Side-chain recognition between a nanobody and RraA

The target was RraA, the regulator of RNase E activity, from an unclassified Bosea: MNTQNLPSRPGPITVCAQLGDAARVMPPYLQFQTQPKRYRGRVATLSVFGGNRALDDALRNVCQDRVVVIDAQSQTLTSFFGQAQLGHALAGKVRAIVLFGAICGPSKLKEAVIPIIAMGITPRMAPSGSGTLIRHHFMTEIGPIQDEGPDNGQPGDYIVGSENGHVICKTTDYARVFGQNAL

The starting binder was a nanobody (VHH) of 122 residues: QVQLQESGGGLVQAGGSLRLSCAVSGSINSGLDFDWYRQAPGKQRELVASLFGIDYTEYADSVKGRFTITRDNAKNTVYLQMNSLKPEDTAVYYCHAEDLKVGNPDNFDDYWGQGTQVTVSS

In silico complex, binder last:
Amino acid sequence: MNTQNLPSRPGPITVCAQLGDAARVMPPYLQFQTQPKRYRGRVATLSVFGGNRALDDALRNVCQDRVVVIDAQSQTLTSFFGQAQLGHALAGKVRAIVLFGAICGPSKLKEAVIPIIAMGITPRMAPSGSGTLIRHHFMTEIGPIQDEGPDNGQPGDYIVGSENGHVICKTTDYARVFGQNAL
Amino acid sequence: QVQLQESGGGLVQAGGSLRLSCAVSGSINSGLDFDWYRQAPGKQRELVASLFGIDYTEYADSVKGRFTITRDNAKNTVYLQMNSLKPEDTAVYYCHAEDLKVGNPDNFDDYWGQGTQVTVSS
């Protein structure tokens, strides 16, 4: 393989071209809600049920240096992600948010310094308080999306996104083709 | 366009310290992430330190505990403080920036400096 002219940090079109079927194109209804429109990184997955406390704690404490993919069950009439969640994500040093669901309060979120990608906007925020614990794996219409799992030894997913689209692949496939330094 | 200019390289004895600077100029915005890379003769370029988001830093295992990346926004400068230098740290060091807002949507390898030589003698 001739890698001398490959970019060290490719965007989604190049990832698709080089990885072929190992790259999975994420659904086009995921749209940027912020001015930053480029992101990449290892995935953390959070599934949200009922309330925001478990999400808030996870964003602040266990998602450092991750693109956090949030499974809100594709609910678009009630949001689990607003200004408070952005605050927790920033404090937790999250790279970006990819929400299978809707945001609340877009006027505040558009000024975020990290990208937020979501299905849309709703004025209804989920109740604050308790909620069900987040899982590190969930199914989507494009198949499972996985954290890097220390207990099972399997690599997690890597995601690359821009205004050209959003692509997910195994971290090991990404590193094999683009090099460990591209991570 | 953003321009990056490294400085502060030179010859230093093993165990010594150097601070590299990366001056950032041109059309600067708050959405820049920064890295330092190095390349020794005959070797591939390797990532040394990263600074992204507000203040998240990460380091290669070979330099962890000895090198520190920092940013001074008032001076538009990124630094690499290198302590306890070893002969294997000898390389050309490159500053790199990634623009999250207006950069190329399919090549995130936006801006490179020209490099500064660091030589660590035994």

The site on the target brought together an N-terminal loop containing Arg9 and Gly11, the helical residues Ile13 and Thr14, and strands carrying Arg38, Arg40, Val160 and Ser162. The nanobody's CDR3 loop lay across this surface, while CDR2 faced target loops bearing Gln64, Asp65, Lys93 and Arg95. Numbering runs sequentially along each chain and follows no antibody scheme.

All structures and binding effects described here were predicted by computation, and none was measured. Each step edited the reference, meaning the best nanobody so far, and was judged against it.

Step 1. Glu98Asp, in CDR3, lowered computed binding. The glutamate had formed salt bridges with the target's Arg9 and Arg40, and the variant could not be placed on the target with confidence. Aspartate keeps the negative charge but is shorter by a methylene group, which suggested that reach mattered here as well as charge. The starting design remained the reference.

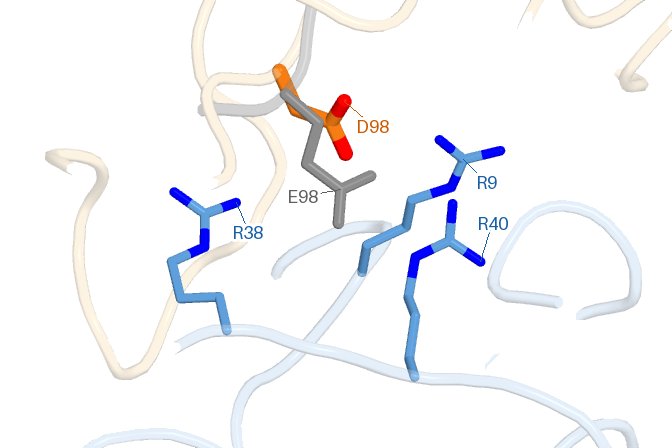
Glu98Asp beside target Arg9, Arg38 and Arg40, with the old side chain gray, the new one orange and the target's residues blue. Each close-up shows one of several predicted models, with close polar atoms joined by dashes; a bond that most other predictions lack is treated as absent in the text.

Step 2. With Glu98Ala and Phe108Tyr together in CDR3, computed binding fell steeply, and no reliable pose emerged. Alanine removed the carboxylate that had paired with target Arg9 and Arg40. Phe108 had packed against the target's Arg9, Gly11, Arg38, Arg40, Val160 and Ser162, an enclosure that might have had little room for a tyrosine hydroxyl. The loss could not be divided between the edits, and neither was kept.

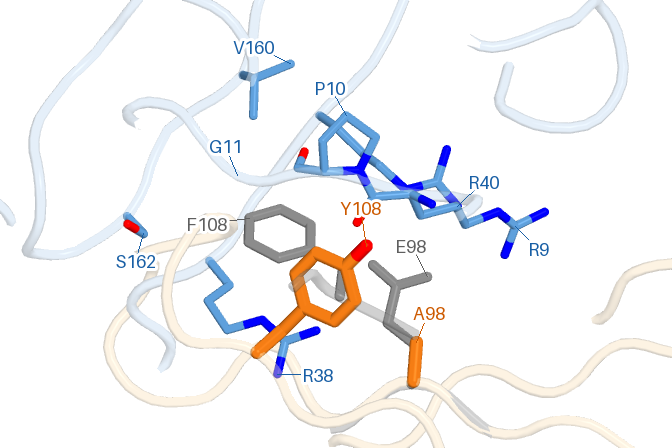
Phe108Tyr and Glu98Ala, laid onto the earlier design's pose, with target Arg9, Gly11, Arg38, Arg40, Val160 and Ser162.

Step 3. Asp106Tyr, also in CDR3, sent computed binding far down and was discarded. The aspartate had nestled against target Gly11 and Ile13, hydrogen bonding to the backbone of Ile13 and Thr14 and to the Thr14 side chain. A small carboxylate suits exposed backbone NH groups near the start of a helix. A bulky phenol probably could not reproduce that fit, although the variant's pose was too uncertain to show it.

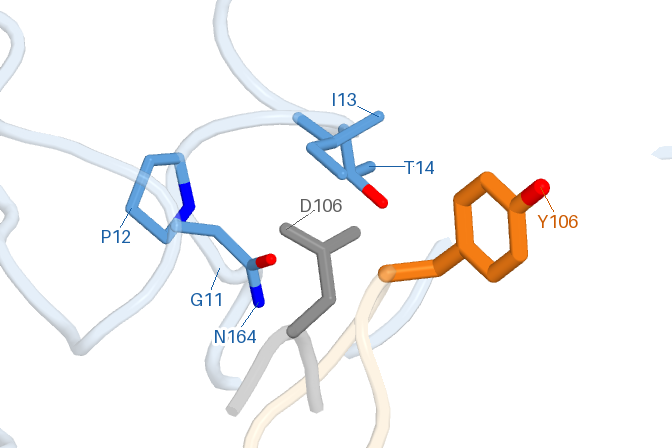
Asp106Tyr with target Gly11, Pro12, Ile13, Thr14 and Asn164.

Step 4. A large drop in computed binding followed Glu98Arg, and the reference stayed as it was. The edit put a positive charge where glutamate had paired with target Arg9 and Arg40, and no dependable pose was found. Repulsion was the likely cause. Together with the aspartate result, this pointed to a need for both negative charge and sufficient length at position 98.

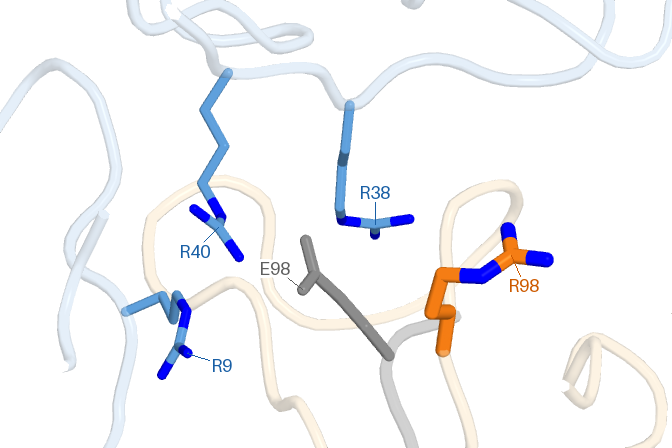
Glu98Arg with target Arg9, Arg38 and Arg40.

Step 5. Computed binding went down with Asp35Asn, at the end of CDR1. Aspartate had made a salt bridge with target Arg9, whereas the similarly sized but neutral asparagine held no steady contact. The nanobody also lost the hydrogen bond from its Arg45 backbone to target Asn181 and the salt bridge from its Asp55 to target Lys93. Removing the charge may therefore have shifted the wider interface. Asp35 was retained.

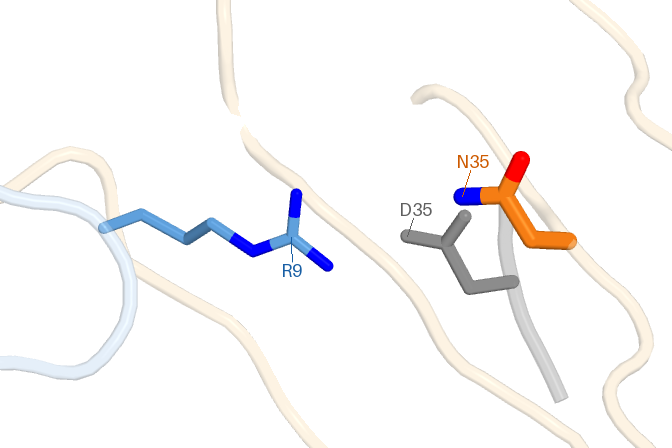
Asp35Asn with target Arg9.

Step 6. Ile54Met, in CDR2, left computed binding essentially level. Neither isoleucine nor methionine touched the target consistently, so exchanging one hydrophobic side chain for another apparently had little to act on. The edit was not carried forward.

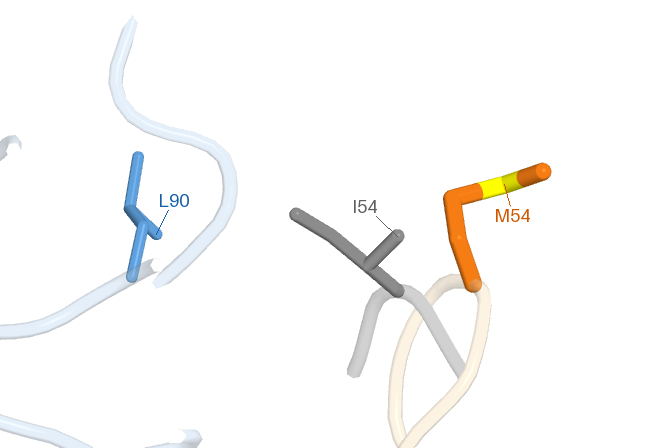
Ile54Met with target Leu90.

Step 7. Phe52Arg, in CDR2, raised computed binding. Phenylalanine had rested on target Arg95, while arginine packed against target Asp65 and formed a salt bridge with it. The new positive charge lay close to Arg95, but that residue gained a salt bridge with the nanobody's Asp33. Elsewhere, the nanobody's Asp109 came to pack on target Arg9, and its Phe108 lost a backbone hydrogen bond to target Arg38. The added charge pairs plausibly outweighed the costs, and this variant became the reference.

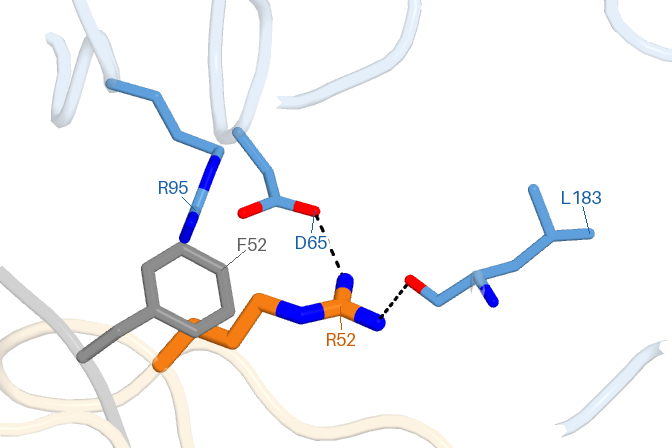
Phe52Arg with target Asp65, Arg95 and Leu183.

Step 8. Gly103Tyr and Asn104Pro, made together in CDR3, brought computed binding down sharply. Gly103 had only grazed target Arg38, and Asn104 had hydrogen bonded to that residue through its backbone. Replacing glycine restricts the turns a loop can make, and proline both stiffens the chain and removes a backbone NH. Either edit might have distorted the loop, but the variant had no trustworthy pose in which to check. Both were dropped.

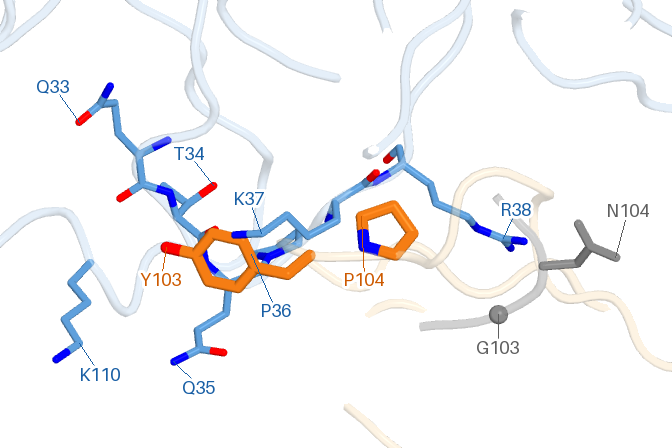
Gly103Tyr and Asn104Pro, laid onto the earlier design's pose, with target Gln35, Pro36, Lys37 and Arg38.

Step 9. The reversion Arg52Phe, combined with Asp106Ser, caused a large fall in computed binding and left the pose unresolved. Phenylalanine gave up the salt bridge to target Asp65, undoing the edit from step 7. Serine, though small and polar, lacked the charge and the forked shape with which Asp106 had engaged target Ile13 and Thr14. Both edits may have contributed, and since the serine was not tested alone, its share was unknown. The reference kept Arg52 and Asp106.

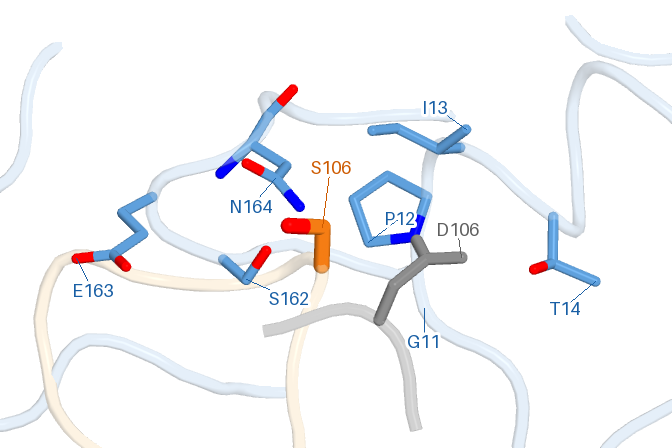
Asp106Ser, laid onto the earlier design's pose, with target Gly11, Ile13, Thr14 and Asn164.

Step 10. Computed binding went up with Asp110Gln, in CDR3, which gave a new reference. Aspartate had formed a salt bridge with target Arg38, whereas the longer, neutral glutamine hydrogen bonded to target Ser8 and packed on Arg9. Nearby, the nanobody's Glu98 gained packing on target Arg9, while its Leu100 packed on target Arg38 and its Gly103 backbone bonded to the same residue. The nanobody lost the Asp35 salt bridge and His96 packing with target Arg9, as well as the Leu47 backbone bond to target Asn181. A better overall seating of CDR3 seemed to be worth more than the surrendered charge pairs.

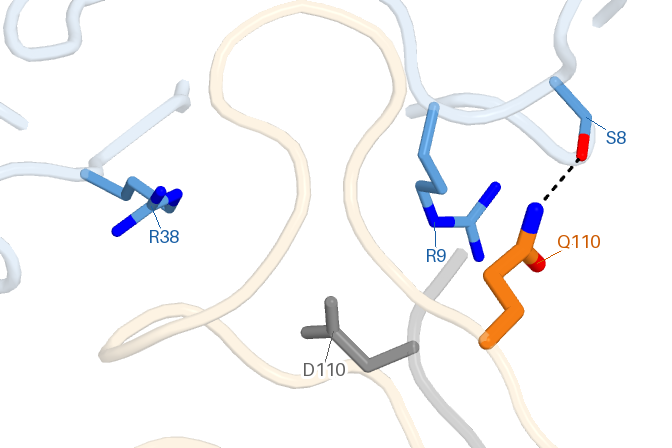
Asp110Gln with target Ser8, Arg9 and Arg38.

Step 11. Gly31Tyr, in CDR1, made no clear difference to computed binding. Glycine had no steady contact, and the tyrosine ring reached target Pro36 and Val113. Such nonpolar surfaces suit an aromatic side chain, yet the added packing brought no evident gain, and the contacts did not reveal why. The reference was unchanged.

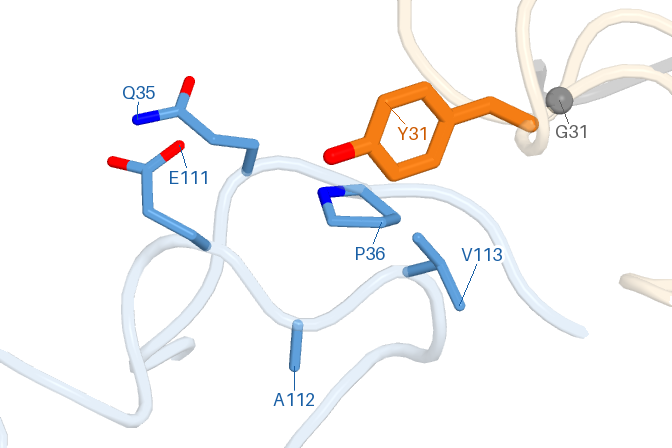
Gly31Tyr with target Gln35, Pro36, Glu111, Ala112 and Val113.

Step 12. Phe108Ala drove computed binding far down and was rejected. The ring had lain among target Gly11, Arg38, Arg40, Val160 and Ser162, while the residue's backbone paired with that of target Arg9. Alanine's methyl group could fill little of this space, and the variant could not be positioned reliably. The ring thus appeared to anchor CDR3.

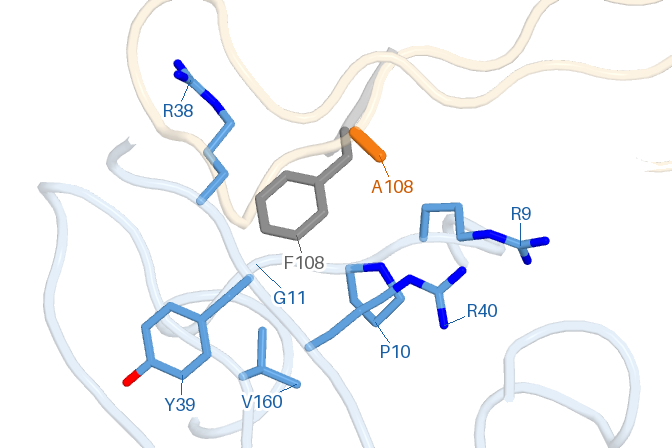
Phe108Ala, laid onto the earlier design's pose, with target Arg9, Gly11, Arg38, Arg40 and Val160.

Step 13. When Gly31Tyr was paired with Val102Asp in CDR3, computed binding rose, and both edits entered the reference. Tyr31 again packed on target Pro36 and Val113, while Asp102, like the valine before it, merely brushed target Arg38. In the framework, Gln44 gained a hydrogen bond and packing with target Asn5, and Tyr37 exchanged its hydrogen bond to target Arg9 for packing on Pro7. Since Gly31Tyr alone had made no difference, the gain presumably came from Val102Asp or from the combination. An acid might have suited this arginine-rich surface at a distance, but no direct contact of Asp102 explained the result.

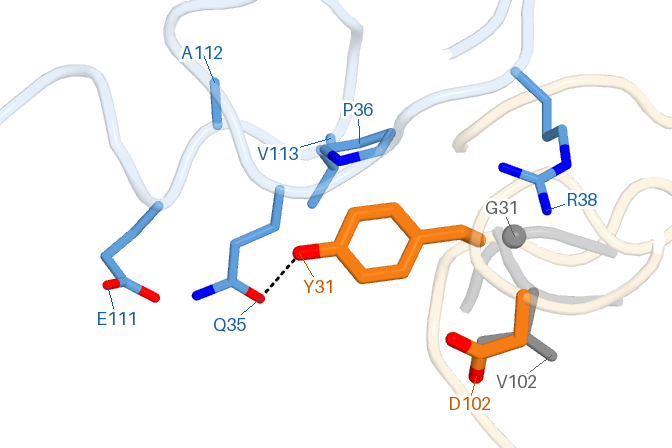
Gly31Tyr and Val102Asp with target Pro36, Arg38, Ala112 and Val113.

Step 14. Tyr56Ser in CDR2, together with Phe108Ala, produced a steep decline in computed binding and no credible pose. Tyr56 had spread over target Gln64, Asp65 and Lys93, a surface that serine was probably too small to cover. Removing the Phe108 ring, however, had been enough for a large loss in step 12, so the cost of Tyr56Ser could not be read from this pair. Neither edit was adopted.

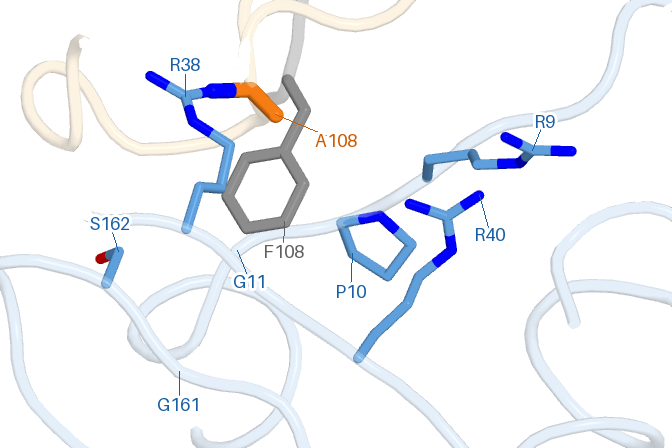
Phe108Ala with target Arg9, Gly11, Arg38, Arg40 and Ser162.

Step 15. Asp55Tyr, in CDR2, reduced computed binding. The aspartate had packed on target Lys93, and in the starting design it had formed a salt bridge there. Tyrosine made only glancing contact with the lysine. A compact acid apparently suited this positive neighbor better than a large neutral ring, and Asp55 stayed.

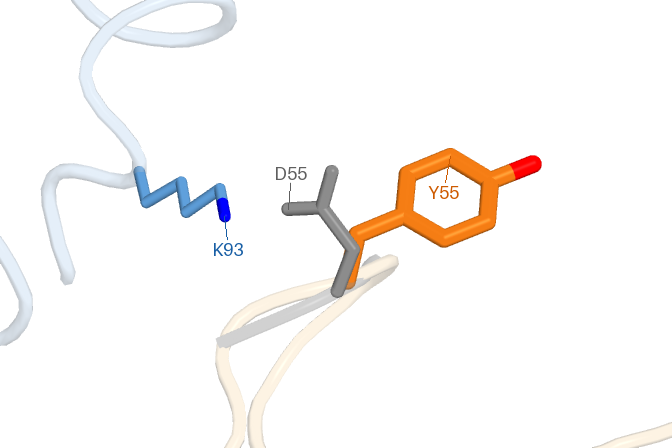
Asp55Tyr with target Lys93.

Step 16. Phe108Ala, made alone on the current reference, lowered computed binding greatly. This time the pose could be interpreted. Alanine kept the backbone hydrogen bond with target Arg9 but lost the packing on target Gly11, Arg38, Val160 and Ser162. The nanobody's Asp106 also stopped packing on target Thr14, and a new bond from its Lys101 backbone to target Arg38 did not compensate. Because the backbone pairing survived, the loss most likely reflected the missing ring. Phe108 was retained.

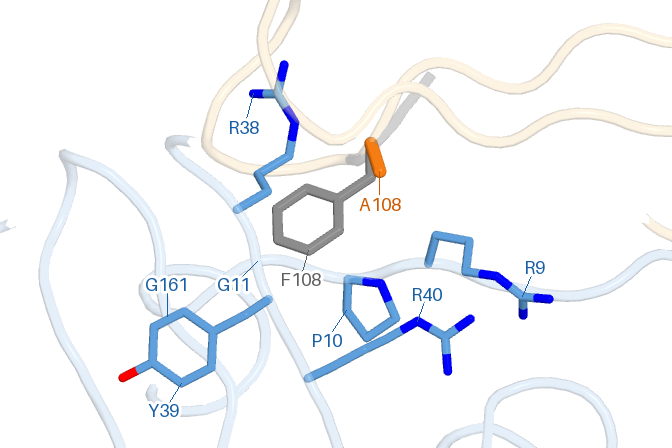
Phe108Ala with target Arg9, Pro10, Gly11, Arg38 and Arg40.

The best design overall came from step 13 and carried Gly31Tyr, Phe52Arg, Val102Asp and Asp110Gln. Its computed binding was far above that of the start, and its interface was predicted with confidence.

Its sequence was: QVQLQESGGGLVQAGGSLRLSCAVSGSINSYLDFDWYRQAPGKQRELVASLRGIDYTEYADSVKGRFTITRDNAKNTVYLQMNSLKPEDTAVYYCHAEDLKDGNPDNFDQYWGQGTQVTVSS

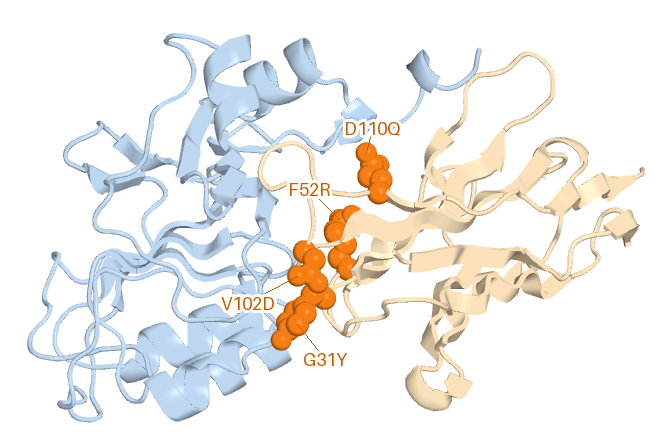
The whole final complex, with the target pale blue, the nanobody pale orange and the side chains that differ from the start shown as orange spheres.

The predictions favored a binder anchored through CDR3. They called for phenylalanine at 108 to pack among target Gly11, Arg38, Val160 and Ser162, glutamate at 98 to reach target Arg9 and Arg40, and aspartate at 106 to bond with target Ile13 and Thr14. At 110 they preferred a neutral glutamine, lying along the target's N-terminal loop, to an aspartate paired with target Arg38.

Around that core, the predictions favored arginine at 52 opposite target Asp65 and aspartate at 55 beside target Lys93. Aspartate at 35 was preferred to asparagine in the starting design, although its salt bridge did not persist. Tyrosine at 31 and aspartate at 102 helped as a pair, while position 54 tolerated either hydrophobic residue tried.

The changes to avoid, on these predictions, were shortening the acid or reversing the charge at 98, putting tyrosine in place of the acids at 55 or 106, and removing the ring at 108. Tyrosine at 103 with proline at 104 was also disfavored, whereas tyrosine at 108 and serine at 56 or 106 fared poorly only in company with other edits and remained untested alone.